Researcher: A tryptophan on a loop stands out at this site. The target is the protein component of ribonuclease P from Bdellovibrionales, and the binder is a nanobody.

Target: MESNAPFVLKRNSEFLELKKQGRRFWPTSWLLLNYRHRPEGSIRFGVTASRKVGSAVVRNKLKRWCREFFRDFAKSDRGYGVEINVIFKPIDRGFYKGLSHDEFLKALNRGIETLRKPVSPGRADPARDVSHAPDNSSGR

Starting nanobody: QVQLQESGGGLVQAGGSLRLSCAASGSISSNPALTWYRQAPGKQREWVATMDSLGGTDYASSVEGRFTLSRDNAKNTVYLQMNSLKPEDTAVYYCNLADDRGRYWGQGTQVTVSS

A model of the two together, with the target as the first chain:
Amino acid sequence: MESNAPFVLKRNSEFLELKKQGRRFWPTSWLLLNYRHRPEGSIRFGVTASRKVGSAVVRNKLKRWCREFFRDFAKSDRGYGVEINVIFKPIDRGFYKGLSHDEFLKALNRGIETLRKPVSPGRADPARDVSHAPDNSSGR
Amino acid sequence: QVQLQESGGGLVQAGGSLRLSCAASGSISSNPALTWYRQAPGKQREWVATMDSLGGTDYASSVEGRFTLSRDNAKNTVYLQMNSLKPEDTAVYYCNLADDRGRYWGQGTQVTVSS
């Protein structure tokens, strides 16, 4: 029985709390990760994809890709804990319909691997100060 | 508010090199994430390379080992060094940049690689 299987965030209050308390990181120009670490371990994730991202078929594909990613990641790193909203930003018509699974995996994997790294002394994290809506949540 | 300008495209023989620039004008308060795409006539837009908001880089398999991203923070410019160019690299190259205030596209720069 998988007690550490990823949990899917669905309640608006969960997304709002994460927006207020979490950090932000752009692994690429179309993907924003809003996250906070969970010292108790486990993965809790949500997906934000507005109607401007694409059709329901496209949005459901992106959500399925995220669910598959976190399921696989949780198996490979059982101790890592994060609560994360994976936010797909609108780009242009057809962008996400044409997005390859490889480009998606590279972006999200780079995102998660970056978040796993400890912050070294003297290394700046653009979103480190998150006491309010962080002003340091720009794409760099 | 912020505008992107690609430059450095042109005509080059196969095996040659070009360096593309994506310069941001206006006030940028941090290092944005930047992605290069390319599009040849009649083909879908293809991802080429990405620099994330902390300066990490990643590349499409078709260009890995030949293309390299770098950044000059003093000039608010990201470079794409393209070596060992092939005719199939012929395309219009676009940069796309995001920060908290918005997402920006450049106008594109033509790269033509002749045999």

Where does that tryptophan fit in?

Modeller: It is the target's Trp26, numbering sequentially along each chain rather than by an antibody scheme. All three binder CDRs touch it, while the framework meets target residues including Trp30, Ile91 and Phe95. These structures and outcomes come from computational prediction, with no measurement of binding behind them.

Researcher: Taking the starting nanobody as the working design, what does Asp100Leu do in CDR3?

Modeller: It scores far below the working design. The binder's Asp100 forms a salt bridge with the target's Arg24, which uncharged leucine cannot do. The variant has no reliable placement on the target, and losing that charge pair is a plausible cause.

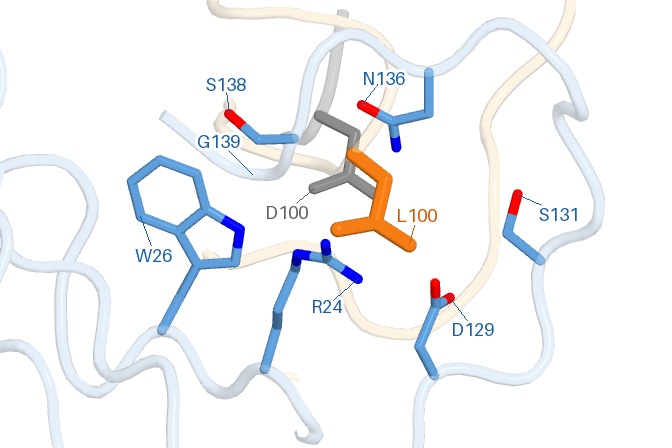
Asp100Leu near the target's Arg24 and Trp26, with the old side chain gray, the new one orange and target residues blue. Here and below, any dashes link polar atoms that lie close in one sampled model; the text counts only contacts that most of the models share.

Researcher: And Asp52Arg, in CDR2?

Modeller: A large predicted loss, with no dependable binding arrangement. The aspartate rests against the target's Phe25 and Pro27 and pairs with its Arg110. Arginine reverses the charge and adds bulk, probably turning attraction into repulsion.

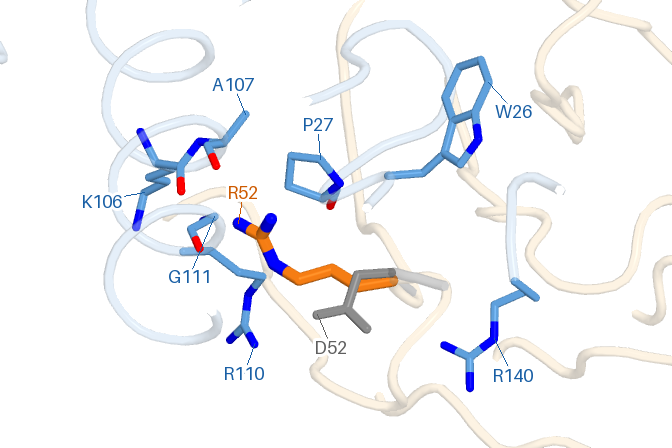
Asp52Arg laid onto the earlier pose, near the target's Pro27, Lys106 and Arg110.

Researcher: How does Asn31Asp fare in CDR1?

Modeller: It scores about level, so Asn31 stays. The asparagine has no consistent partner. Aspartate finds a salt bridge with Arg128 in the target's tail, and the binder shifts position, but the new charge pair brings no net benefit.

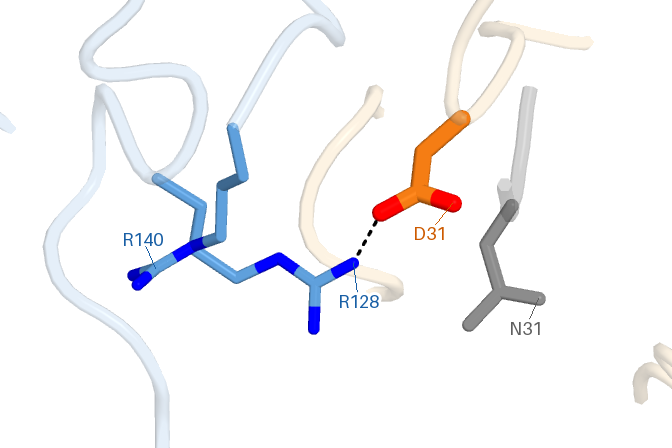
Asn31Asp with the target's Arg128 and Arg140.

Researcher: What about Thr50Glu+Gly56Pro, both in CDR2?

Modeller: The pair scores far below the working design and cannot be placed with confidence. The binder's Thr50 hydrogen-bonds to and rests against the target's Thr28, while Gly56 just grazes the target's Arg110. Glutamate may be too long and charged for that close contact, and proline may distort a backbone that glycine leaves flexible. Either could be responsible.

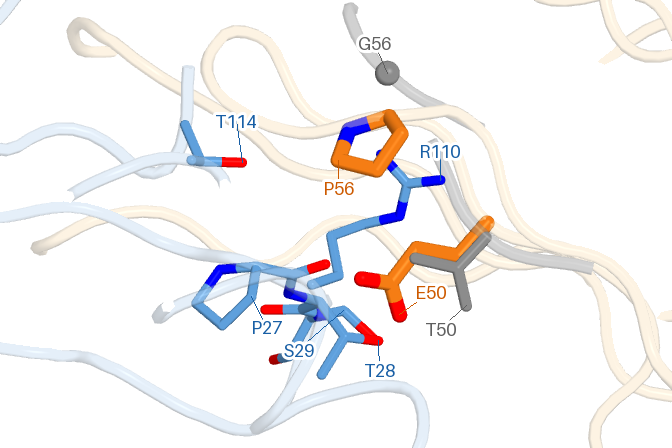
Thr50Glu+Gly56Pro laid onto the earlier pose, near the target's Thr28, Ser29 and Arg110.

Researcher: What happens with Ser53Arg, in the same loop?

Modeller: The predicted loss is large. The binder's Ser53 lies against the target's Trp26 and hydrogen-bonds to that residue's backbone through both its own backbone and its hydroxyl. With arginine, no convincing complex emerges. A long side chain probably cannot preserve such a close approach.

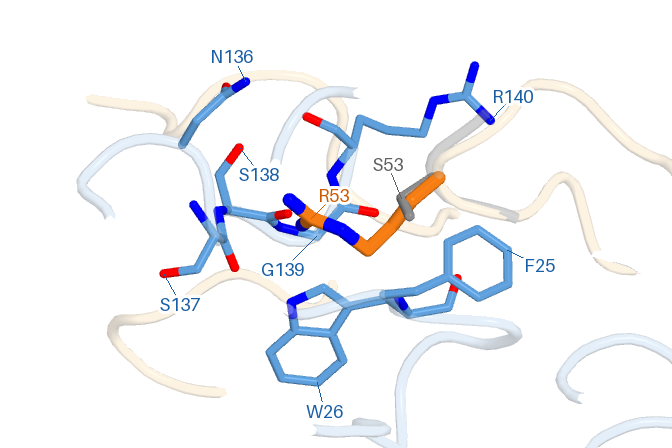
Ser53Arg laid onto the earlier pose, beside the target's Phe25 and Trp26.

Researcher: And Ala98Leu, in CDR3?

Modeller: It scores far below, with the binder's position left uncertain. Alanine's methyl group tucks against the target's Trp26 and Ser29. Leucine is hydrophobic too, but three extra carbons may be more than this space holds.

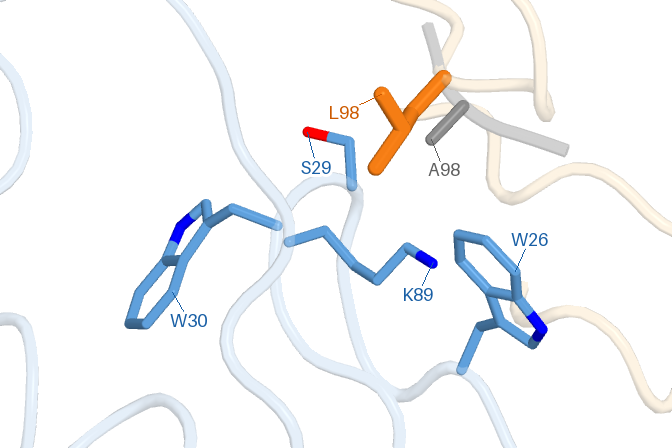
Ala98Leu among the target's Trp26, Ser29, Trp30 and Lys89.

Researcher: What does Ser53Leu give?

Modeller: A large predicted loss, again without a trustworthy placement. Leucine could in principle suit the ring of the target's Trp26, but it lacks the hydroxyl that bonds to the backbone there. Since charged and nonpolar replacements both do badly, serine's small size, its hydroxyl or both appear to matter.

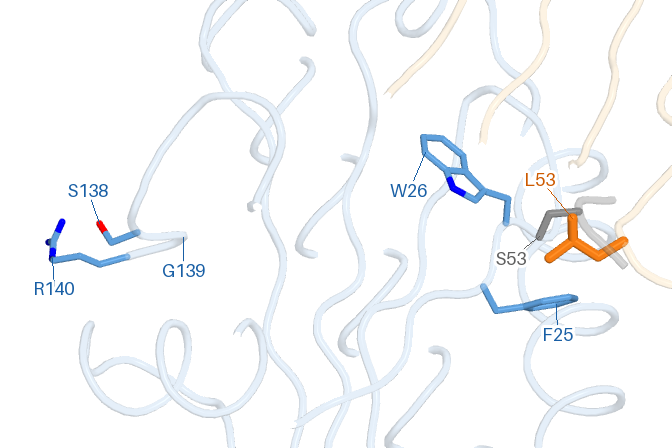
Ser53Leu beside the target's Phe25 and Trp26.

Researcher: How about Ser29Leu+Leu54Ile, in the binder's CDR1 and CDR2?

Modeller: This variant scores above the working design and replaces it. Binder position 29 has no lasting target contact with either side chain. Leu54 touches the target's Phe25 and Pro126, whereas Ile54 keeps only Phe25, and the binder's Asp58 now leans on the target's Arg110. These modest changes do not clearly explain the gain or show which substitution supplies it.

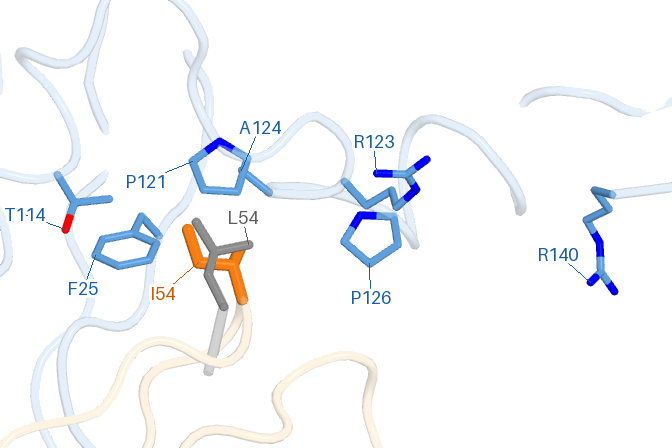
Leu54Ile near the target's Phe25, Pro121 and Pro126.

Researcher: From there, what does Arg103Ser do in CDR3?

Modeller: It brings a predicted gain and is carried forward. In the working design, the arginine lies across the target's Pro90, Ile91 and Asp92. Serine still touches Ile91 and hydrogen-bonds to the backbone at both Pro90 and Ile91. A short polar side chain seems to let CDR3 settle against this target loop.

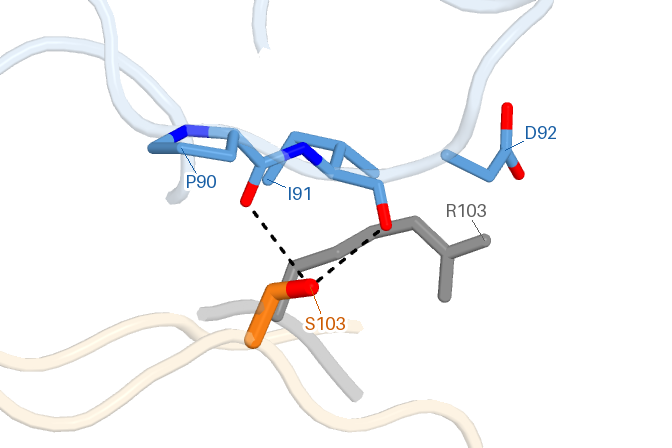
Arg103Ser against the target's Pro90, Ile91 and Asp92.

Researcher: And Pro32His, in CDR1?

Modeller: It scores above the working design, so His32 is kept too. Proline has no regular contact, while histidine reaches the target's Trp26. Placing one ring against another may account for the gain, as may releasing proline's backbone constraint. The gain comes even though the binder's Asp100 loses a salt bridge it has in the preceding design, to the target's Lys89.

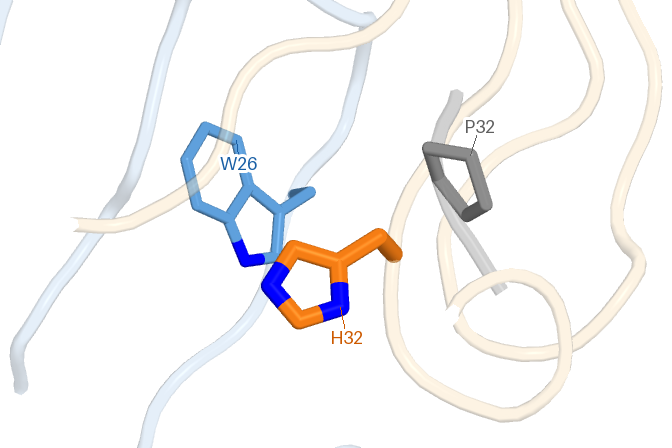
Pro32His beside the target's Trp26.

Researcher: What about its neighbour, with Asn31Ala?

Modeller: The prediction is essentially unchanged, and the substitution is not adopted. Asparagine and alanine both only brush the target's Trp26. Together with the aspartate result, that suggests this side chain contributes little.

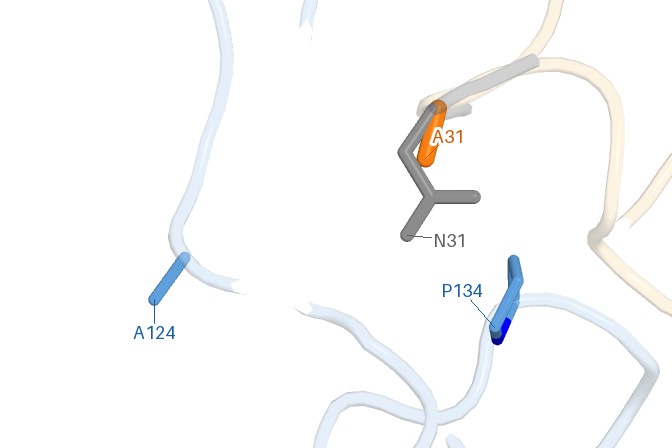
Asn31Ala with the target's Ala124 and Pro134.

Researcher: How does Ser103Lys fare?

Modeller: It scores far below the working design. Lysine keeps serine's contact and backbone hydrogen bond with the target's Ile91 but loses the bond to Pro90. The binder also shifts, breaking the hydrogen bond from its Tyr37 to the target's Trp30 and the backbone bond from its Ala98 to the target's Ser29. As arginine also trails serine, long positive side chains seem a poor fit here.

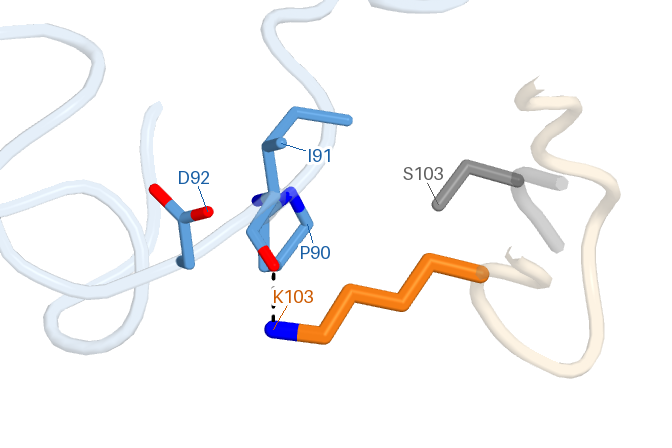
Ser103Lys against the target's Pro90, Ile91 and Asp92.

Researcher: What does Thr50Ser change?

Modeller: It scores roughly the same, leaving Thr50 in place. Serine retains the hydrogen bond to the target's Thr28 and gives up threonine's packing against it. The methyl group therefore looks dispensable when the hydroxyl remains.

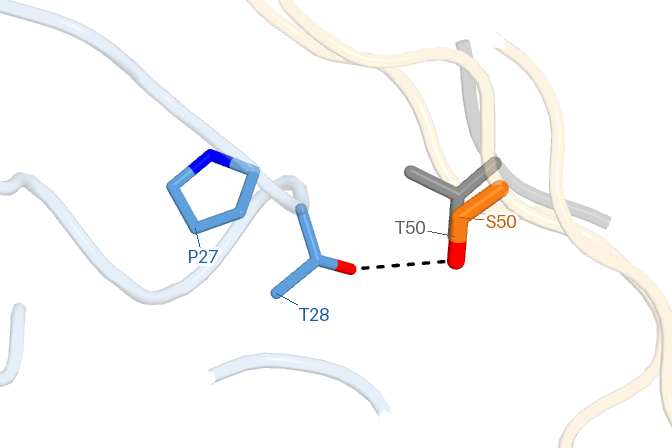
Thr50Ser near the target's Pro27 and Thr28.

Researcher: And Asp58Glu, in CDR2?

Modeller: Neither a predicted gain nor a loss, so Asp58 remains. The aspartate now packs against the target's Arg110 and forms a salt bridge with it. The longer glutamate only skims the target's Lys106 and Arg110. That particular bridge seems expendable, at least with a negative charge still nearby.

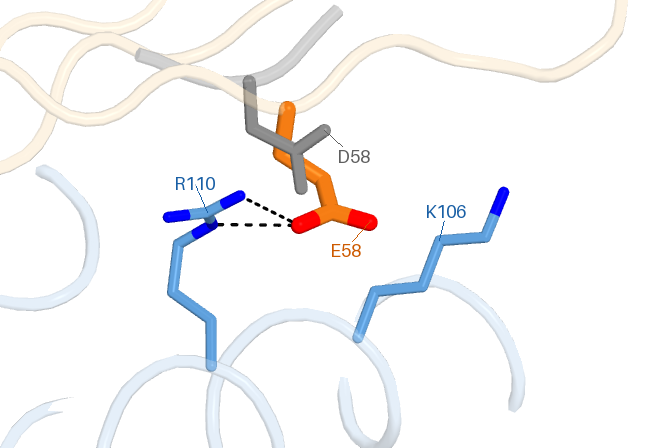
Asp58Glu near the target's Lys106 and Arg110.

Researcher: What comes of the reversal Ile54Leu?

Modeller: It scores on a par with the working design, which keeps Ile54. Isoleucine here touches the target's Phe25 and Pro121, and leucine just Phe25, so either hydrophobic shape serves. This hints that the binder's Ser29Leu supplies the gain in the earlier pair, although the background now differs and Leu29 has no contact to explain it.

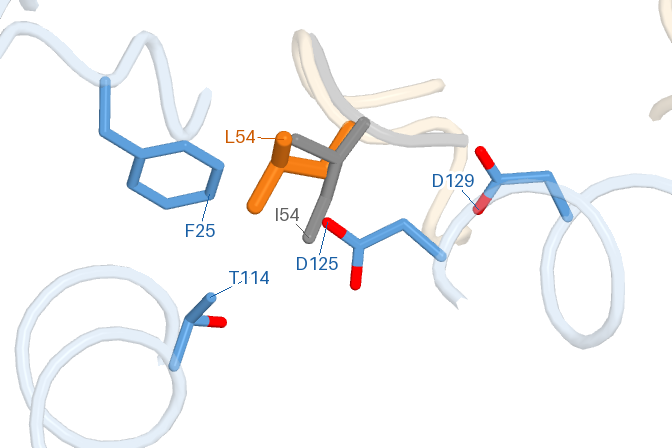
Ile54Leu near the target's Phe25 and Thr114, with the old binder laid onto the new pose.

Researcher: How about His32Phe?

Modeller: There is no appreciable predicted change, and His32 stays. Phenylalanine sits against the target's Trp26 as histidine does, suggesting that the ring's nitrogens are not needed. The backbone bond between the binder's Ala98 and the target's Ser29 disappears without an evident net cost.

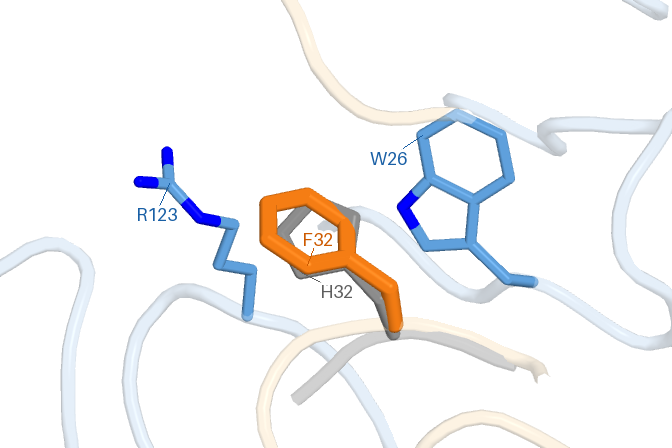
His32Phe with the target's Trp26 and Arg123.

Researcher: And His32Phe+Asp100Glu?

Modeller: That scores below the working design. Glu100 keeps the salt bridge to the target's Arg24 and adds packing against it, but Phe32 now hardly reaches the target's Trp26. The binder's Ala98 again loses its backbone bond. Since His32Phe alone is neutral, the loss points to glutamate, at least in this combination. Its extra length may keep the charge pair at the expense of the neighbouring fit.

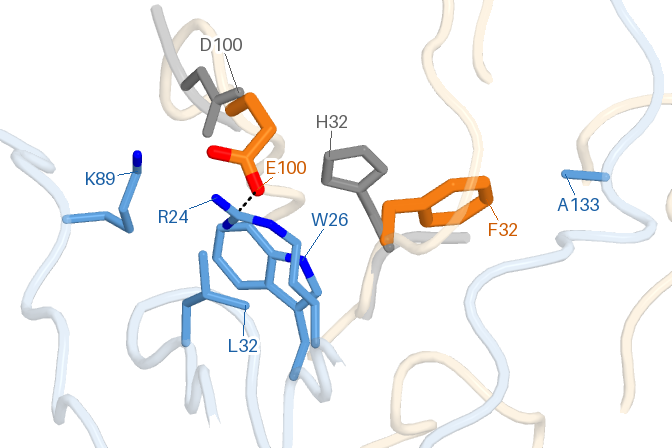
His32Phe+Asp100Glu near the target's Arg24, Trp26 and Lys89, with the old binder laid onto the new pose.

Researcher: What about Leu97Phe+Ala98Pro, in CDR3?

Modeller: It is a predicted loss and is set aside. Leu97 grazes the target's Ser29, while Phe97 has no stable contact. Ala98 touches the target's Trp26 and Lys89 and bonds backbone to backbone with its Ser29. Proline, which has no backbone amide hydrogen, touches Trp26 and Ser29 without that bond. The binder's Thr50 also loses its hydrogen bond to the target's Thr28, and Ser103 loses both of its own. The loop may be reshaped, but neither substitution can be singled out.

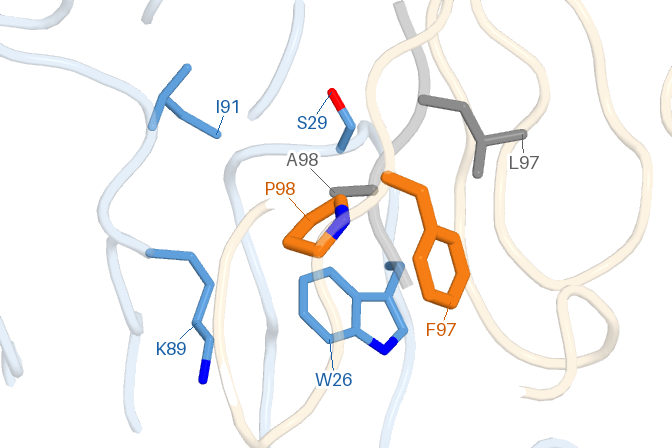
Leu97Phe+Ala98Pro among the target's Trp26, Ser29, Lys89 and Ile91.

Researcher: Which design comes out best overall?

Modeller: The one carrying Ser29Leu+Pro32His+Leu54Ile+Arg103Ser. It scores far above the starting nanobody, and its interface is confidently predicted.

Final nanobody: QVQLQESGGGLVQAGGSLRLSCAASGSILSNHALTWYRQAPGKQREWVATMDSIGGTDYASSVEGRFTLSRDNAKNTVYLQMNSLKPEDTAVYYCNLADDRGSYWGQGTQVTVSS

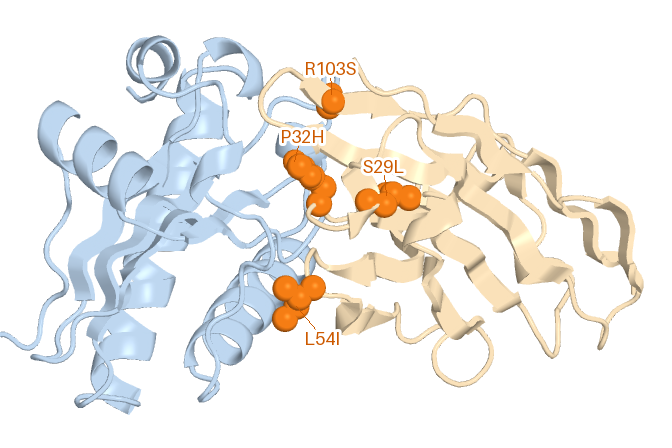
The whole final complex, with the target pale blue, the binder pale orange and side chains that differ from the start as orange spheres.

Researcher: So what does this target want from a binder?

Modeller: The predictions favor a close fit around the target's Trp26, with small Ser53 and Ala98 and an aromatic ring, histidine or phenylalanine, at binder position 32. They favor aspartates at binder positions 52 and 100, facing the target's Arg110 and Arg24, and a short polar serine at 103 for the target backbone at Pro90 and Ile91. Threonine or serine suits binder position 50, beside the target's Thr28, and leucine or isoleucine suits 54, against the target's Phe25. Binder positions 31 and 58 tolerate the substitutions tried.

The framework adds modelled contacts that no variant alters directly: Tyr37 with the target's Trp30 and Phe95, Arg45 with its Asp92, Trp47 with its Glu103 and Lys106, and Trp105 with its Ile91.

In the binder, the predictions argue against bulk at 53 or 98, a positive charge at 52, a hydrophobic replacement and probably a longer acid at 100, and long basic side chains at 103.